# Nanobody substitutions against a FeoA-like domain

The target is the ferrous iron transporter FeoA-like domain-containing protein from an unclassified member of candidate division Zixibacteria.

Target sequence: MEASSIRTVTELKPGSKGEILFILPNQNGRLERLSGLGVVAGNTITLLQKQPSLVVRVDHTEIALDKDIAGGIFVRKTGP

Starting nanobody, numbered sequentially along the chain: EVQLLESGGGLVQPGGSLRLSCAASGRTSSIKSMGWFRQAPGKGREFVATIVIEYGVTYYGDSVKGRFTISRDNSKNTAYLQMNSLRAEDTAVYYCAAGLDGQYVGYGPQYYDYWGQGTQVTVSS

Modelled complex:
Amino acid sequence: MEASSIRTVTELKPGSKGEILFILPNQNGRLERLSGLGVVAGNTITLLQKQPSLVVRVDHTEIALDKDIAGGIFVRKTGP
Amino acid sequence: EVQLLESGGGLVQPGGSLRLSCAASGRTSSIKSMGWFRQAPGKGREFVATIVIEYGVTYYGDSVKGRFTISRDNSKNTAYLQMNSLRAEDTAVYYCAAGLDGQYVGYGPQYYDYWGQGTQVTVSS
């Protein structure tokens, strides 16, 4: 990875948030569900927990994500 | 319209190196990602590497990780694939691809809008 300021959701600490920059989806194409829940470039995503499952908040929705999917969501960290 | 022209293919011995080039022309400012795919005879098209132009983020297929490097020269609208430690199983036609979608950059061919004609790489003693 060549841009040192960019992180994936899995690289955040619980409680931290970032602005979504772009998404590198897995081969299975679960992307359409994520965009319908607001997981799109420009929106803020907050990591709530990593265990027992990875949970994020986007807008007013809490979403459990597979780690592989979360590891493809690239953000610029914006808070704590 | 975007046009992509690959070059740099050829015959090389196992363990050797090649550098592929993909020159983009036309509406190049609309390109958000550039990548490489390959296709061996009788097989499907396999993802090799991609670069997200705005952020410089690179991603590689598992079979080439650690051996191949994708890079880009913004001033020439040209992407490169440096292929090291080549093996017989790397023999394929290599295709350059360009995607216009800045939100989704994938390793499936559906994420790319333009394709080159391909350049042959043959790894043989």
């Amino acid at each position: 990875m060549e841009a040192s300021s960019i992180r994936t959701v899995t690289e955040l600490k619980p409680g931290s948030k970032g602005e979504i920059l772009f998404i590198l989806p897995n081969q299975n194409g679960r992307l359409e569900r994520l965009s319908g829940l607001g997981v799109v470039a420009g929106n803020t995503i907050t990591l709530l927990q990593k265990q027992p499952s990875l949970v994020v908040r986007v807008d007013h929705t809490e979403i459990a994500l597979d780690k592989d999917i979360a590891g493809g969501i690239f953000v610029r960290k914006t808070g704590p | 319209e975007v046009q992509l022209l690959e070059s740099g293919g050829g015959l090389v011995q196992p363990g050797g190196s090649l550098r592929l080039s993909c020159a983009a022309s036309g509406r190049t400012s609309s390109i958000k990602s550039m990548g490489w795919f390959r296709q061996a005879p009788g097989k499907g098209r396999e993802f090799v590497a991609t670069i997200v132009i705005e952020y410089g983020v690179t991603y590689y297929g598992d079979s080439v990780k650690g051996r191949f490097t994708i890079s880009r020269d913004n001033s020439k609208n040209t992407a490169y694939l440096q292929m090291n430690s080549l093996r017989a199983e790397d023999t394929a036609v290599y295709y350059c691809a360009a995607g216009l979608d800045g939100q989704y950059v994938g390793y499936g061919p559906q994420y790319y809008d333009y394709w080159g004609q391909g350049t042959q790489v043959t790894v043989s003693s």

All structures and binding effects described here are computed predictions, not measurements.

## CDR3 and CDR2 around the target's 24–27 loop

Round 1 applies G106->A/Y107->R to the starting design, the initial reference. Binder G106 grazes target L24 and P25, while Y107 lies against target N26 and Q27 and hydrogen-bonds to the Q27 backbone. The variant is less likely to bind, by the model, and is dropped. It has no reliable placement on the target, so contacts cannot explain the result.

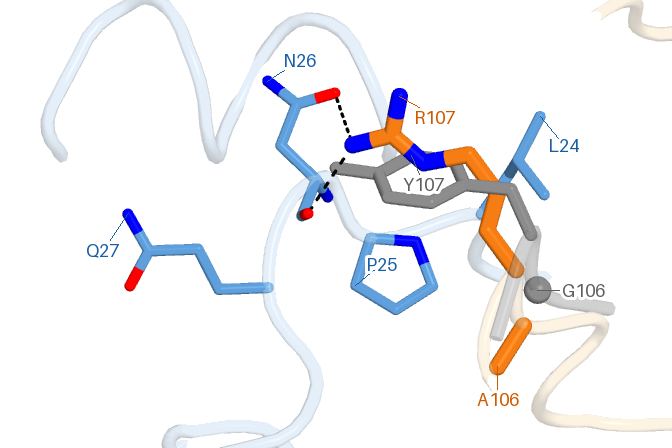
G106->A/Y107->R beside target L24 to Q27, with old side chains gray, new ones orange and target residues blue. Here and below, any dashes link polar atoms that lie close in one sampled model; a bond that most other predictions lack is treated as absent in the text.

Round 2 tests Y59->P/Y107->F, replacing the CDR2 tyrosine that touches target L24 and the CDR3 tyrosine at target N26 and Q27. Predicted stability is essentially unchanged, and the reference stays. P59 still meets L24, and F107 contacts L24, N26 and Q27 without the hydrogen bond. That bond may be dispensable, or the added packing may offset its loss.

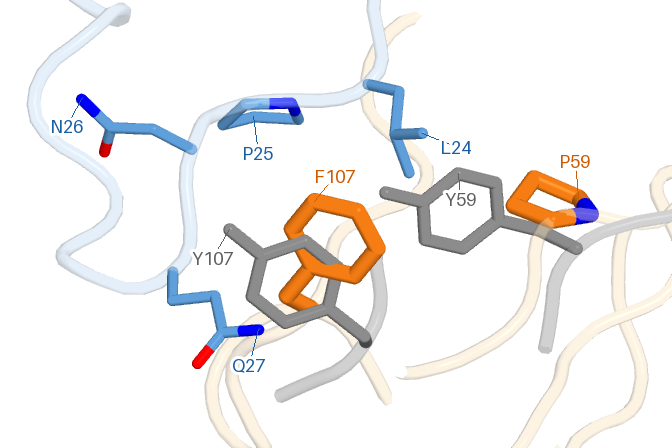
Y59->P/Y107->F with target L24, P25, N26 and Q27.

Round 3 combines V57->P/Y107->S/Y111->W. Binder V57 rests on target F22 and F74, Y107 on N26 and Q27, and Y111 on P25 and L31. The set is predicted to destabilize the complex and is discarded. No dependable binding geometry emerges, leaving the cause unresolved.

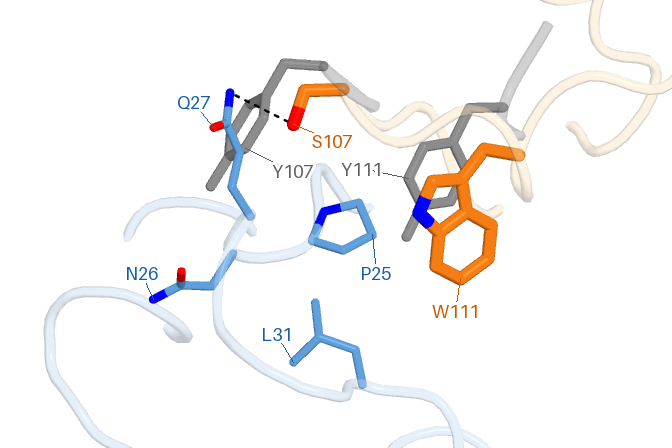
Y107->S and Y111->W near target P25, N26, Q27 and L31.

## CDR3 along the target's 20–23 strand

Round 4 introduces V57->I/Q103->F/Y107->E. Binder V57 touches target F22 and F74, and Y107 target N26 and Q27. Binder Q103 pairs backbone to backbone with target I23, contacts V40 and A41, and hydrogen-bonds to the A41 backbone. By the model, this variant is far more likely to bind, and it becomes the reference.

F103 gives up the bond to A41 but keeps the pairing and spreads across target I20, L21, F22, I23, V40 and A41. I57 retains valine's partners, and E107 meets target P25. Binder Y104 gains target E32 and V105 gains L24, while Y111 leaves P25. Burying an aromatic ring in a nonpolar patch plausibly drives the gain, although no substitution is tested alone.

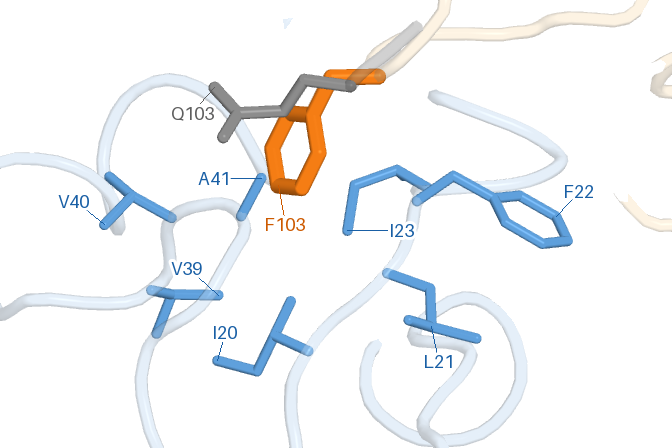
Q103->F among target I20 to I23 and V39 to A41.

Round 5 makes M34->S/V105->L. Binder M34, in CDR1, has no persistent target contact, whereas V105 touches target L24 and forms backbone hydrogen bonds with I23 and N26. The pair is predicted to stabilize the complex and is carried forward as the new reference. L105 preserves those interactions and also reaches target F22, suggesting that the longer side chain fills the space better. S34 stays off the target, though it could contribute indirectly.

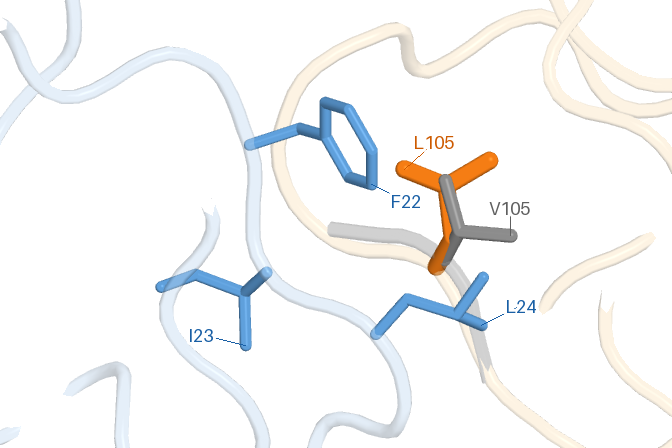
V105->L next to target F22, I23 and L24.

Round 6 tries F103->N/L105->V, replacing the binder's ring on the target's I20–A41 patch and its leucine on target F22 and L24. A large destabilization is predicted, so the reference stands. Both positions keep their backbone bonds to I23, and N103 bonds to the A41 backbone, but their packing disappears. Polar contacts apparently cannot replace that buried surface. Despite a few new contacts, three peripheral ones also lapse: binder T50 with target L24, binder Y59 with target P25, and binder Y104 with target N26.

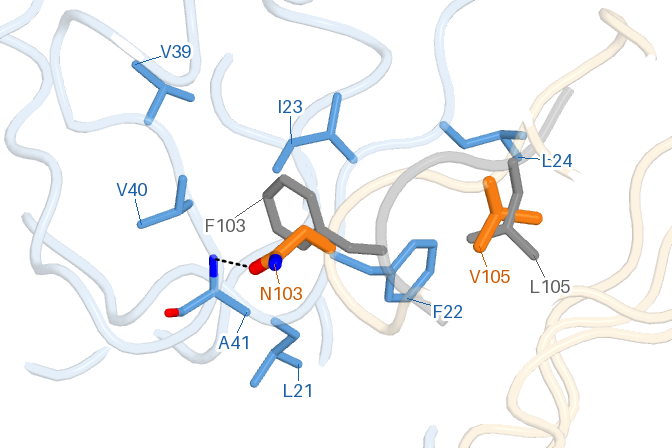
F103->N/L105->V against target L21 to L24 and V39 to A41.

In round 7, S34->M/G102->P changes a binder serine with no lasting target contact and a glycine that skims target L21 and F22. The model makes binding much less likely, and neither is kept. The new residues engage the target no more than the old ones, so direct contacts explain little. The same three peripheral contacts vanish while binder E107 and Y111 engage target P25, perhaps because the rigid proline or restored methionine reshapes CDR3.

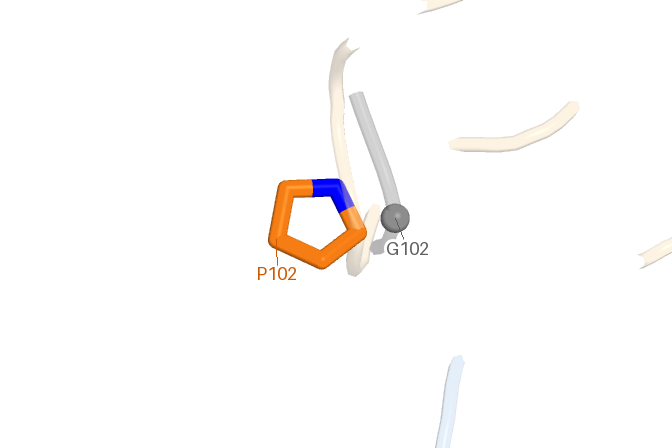
G102->P, with no target residue near enough to be drawn.

## CDR2 and CDR3 across the target's strands and helix

Round 8 tests Y59->D/G102->L/Y104->D. Binder Y59 covers target L24 and P25, G102 brushes L21 and F22, and Y104 contacts I23, N26 and the helix residue E32. These substitutions are predicted to destabilize the complex strongly and are set aside. The variant cannot be placed with confidence. Losing two rings, crowding position 102 and bringing an acid near target E32 are all possible causes.

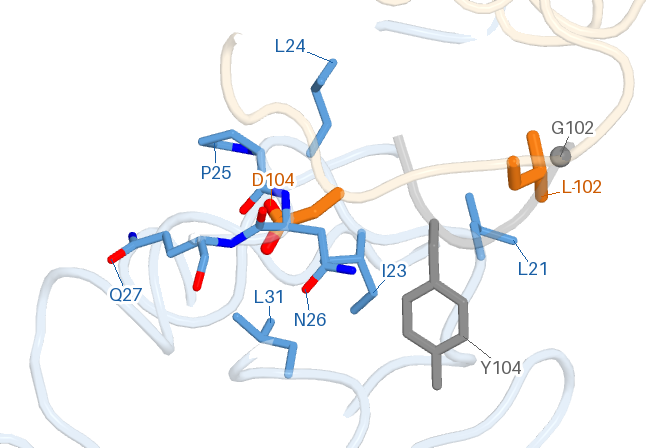
Y104->D and G102->L, overlaid on the reference pose, near target L21, I23 to Q27 and L31.

Round 9 pairs Y55->V/E107->R. Binder Y55 lies across target I6, L21 and F22, and E107 only grazes target P25. The resulting nanobody is far less likely to bind, by the model, and is not retained. V55 reaches only target M1, and the three peripheral contacts are lost again. R107 adds packing on target L24 and a bond to the P25 backbone, which seemingly cannot make up for the missing tyrosine, though arginine may carry its own cost.

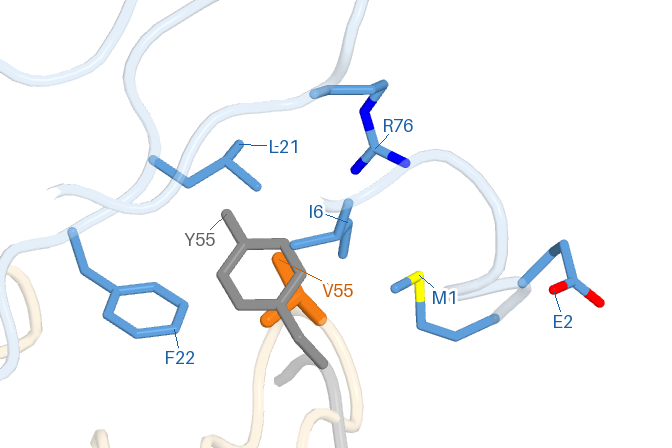
Y55->V with target M1, E2, I6, L21, F22 and R76.

Round 10 applies Y104->H/E107->D to the binder tyrosine on target I23, N26 and E32 and the glutamate at the edge of target P25. Predicted stability falls, leaving the reference in place. H104 makes only glancing contact with target I23, L31 and S35, and D107 remains marginal. The smaller, more polar ring probably fills the space between strand and helix less well.

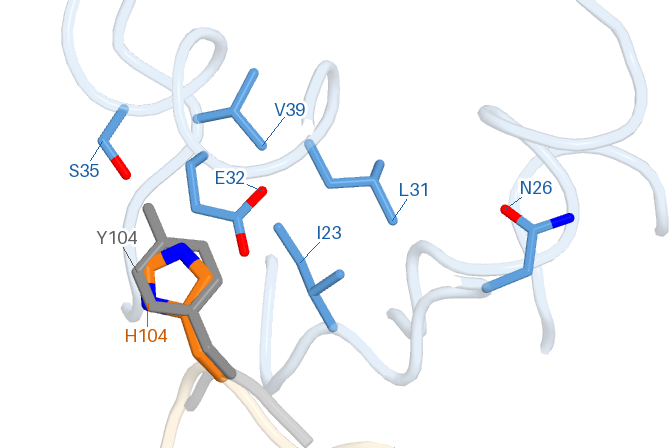
Y104->H amid target I23, N26, L31, E32, S35 and V39.

## CDR3 and CDR2 around target F22

Round 11 makes F103->V/L105->V/E107->P. Binder F103 and L105 both touch target F22 as part of their wider packing, while E107 skims P25. The model predicts a much less stable complex, and the variant is dropped. Backbone pairing with target I23 survives, but V103 packs only against A41, V105 loses its packing and P107 remains marginal. Binder Y111 gains target P25 and L31 as the three peripheral contacts go. Valine is nonpolar, so side-chain reach appears to matter too.

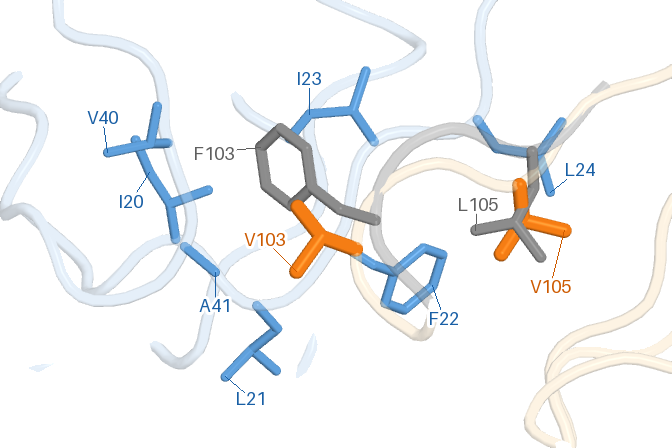
F103->V/L105->V beside target I20 to L24, V40 and A41.

Round 12, I57->V/F103->Q/L105->V, restores three starting residues. In the reference, binder I57 touches target I6, F22 and F74, F103 covers the nonpolar patch, and L105 spans target F22 and L24. Binding becomes far less likely by the model, so the reversions are not adopted. V57 loses I6, Q103 loses packing on I20 to I23, V105 loses F22, and the peripheral contacts again lapse. Since S34 and E107 remain, the three larger hydrophobic residues evidently matter as a group.

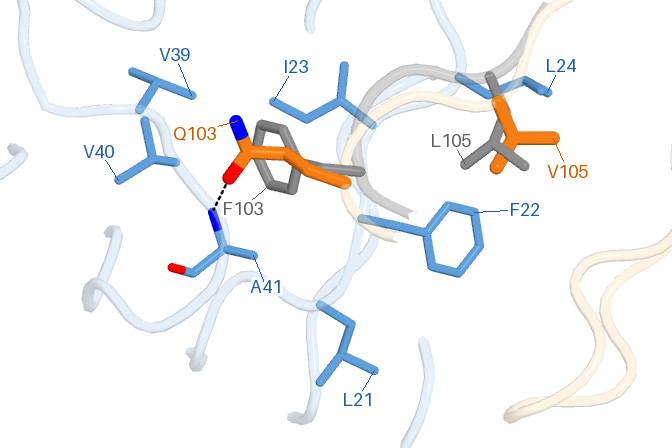
F103->Q/L105->V facing target L21 to L24 and V39 to A41.

Round 13 tests F103->S/Y104->H, altering adjacent binder rings that share target I23 and extend toward A41 and E32, respectively. The pair is predicted to destabilize the complex greatly and is discarded. No trustworthy pose is obtained. The drop exceeds that of round 10, which also contains H104, consistent with an added cost from losing F103.

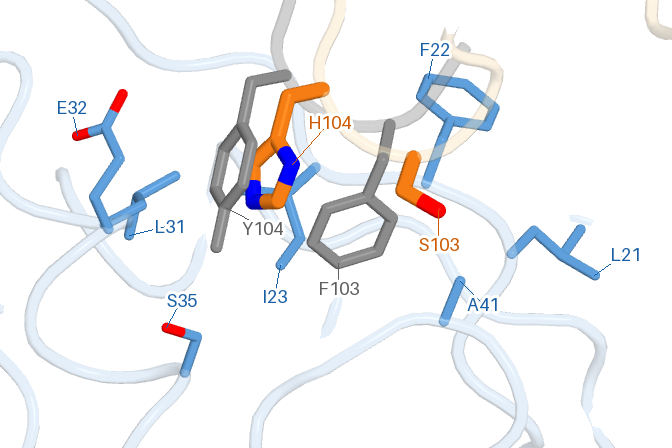
F103->S/Y104->H near target L21 to I23, L31, E32, S35 and A41.

Round 14 introduces Y55->M/Y104->R. Binder Y55 sits on target I6, L21 and F22, and Y104 on target I23, N26 and E32. This variant is much less likely to bind, by the model, and the reference holds. Its placement is uncertain, but flexible chains may be poor substitutes for flat rings here, even with target E32 available to arginine.

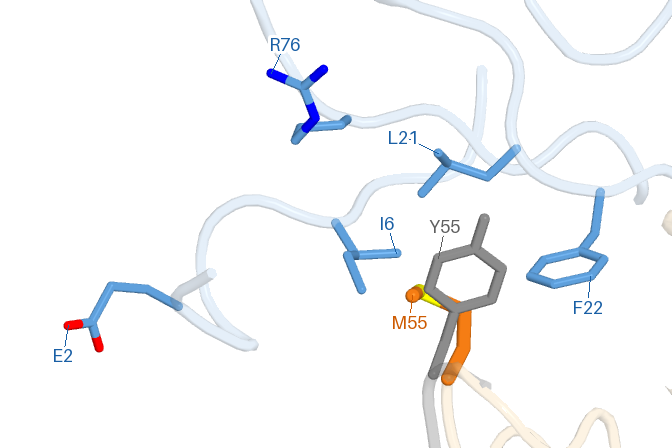
Y55->M with target E2, I6, L21, F22 and R76.

Round 15 combines F103->V/E107->D/Y111->I. Binder F103 fills the nonpolar patch, E107 grazes target P25, and Y111 lies on target N26 and hydrogen-bonds to its backbone. The predicted destabilization is large, and none is carried forward. Without a reliable pose the cause is open, though the result echoes round 11, which also places valine at 103.

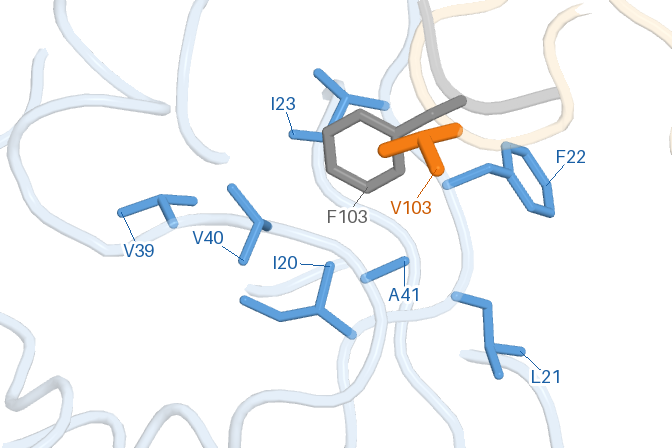
F103->V among target I20 to I23 and V39 to A41.

Round 16 makes G56->L/I57->F/Y111->H. Binder G56 has no regular target partner, I57 contacts target I6, F22 and F74, and Y111 packs and hydrogen-bonds at target N26. The model rates binding less likely, and the reference is unchanged. L56 only brushes target A3, F57 finds no new partners, and H111 keeps the packing but not the bond. Binder Y55 gains target M1, while T50 and Y59 lose target L24 and P25, respectively. Extra bulk may displace CDR2, or the lost bond may be responsible.

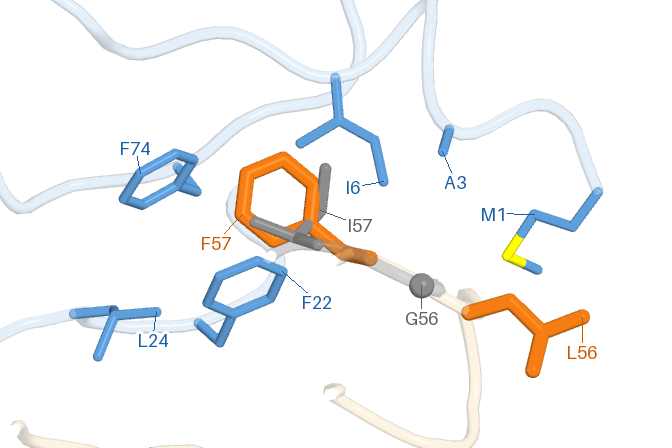
G56->L/I57->F beside target M1, A3, I6, F22, L24 and F74.

## The interface as a whole

The best design is the round 5 variant, carrying M34->S/V57->I/Q103->F/V105->L/Y107->E. By the model it is far more likely to bind than the start, and its interface is predicted with confidence.

Final sequence: EVQLLESGGGLVQPGGSLRLSCAASGRTSSIKSSGWFRQAPGKGREFVATIVIEYGITYYGDSVKGRFTISRDNSKNTAYLQMNSLRAEDTAVYYCAAGLDGFYLGEGPQYYDYWGQGTQVTVSS

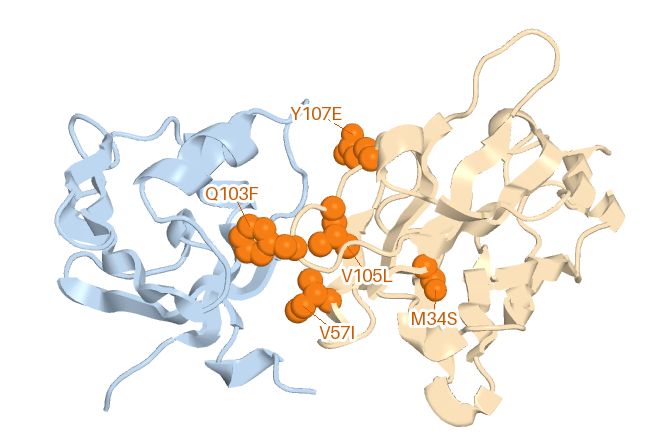
The final complex, with the target pale blue, the binder pale orange and side chains that differ from the start as orange spheres.

The predictions favor a binder that pairs its backbone with target I23 through positions 103 and 105 and surrounds target F22 with sizeable hydrophobic side chains. Phenylalanine suits binder position 103, reaching from target I20 to A41, and leucine suits 105, bridging target F22 and L24. In CDR2, tyrosine at 55 and isoleucine at 57 cover target I6, L21, F22 and F74. Tyrosines at binder 104 and 111 suit the region around target N26, while 107 contributes little direct contact.

The predictions disfavor small or polar residues at binder 103, shortening 105, replacing the tyrosines at 55 and 104, and substituting the glycine at 102. These preferences are inferred from combined substitutions, but together they suggest that this target rewards close nonpolar packing around the backbone pairing more than extra side-chain hydrogen bonds.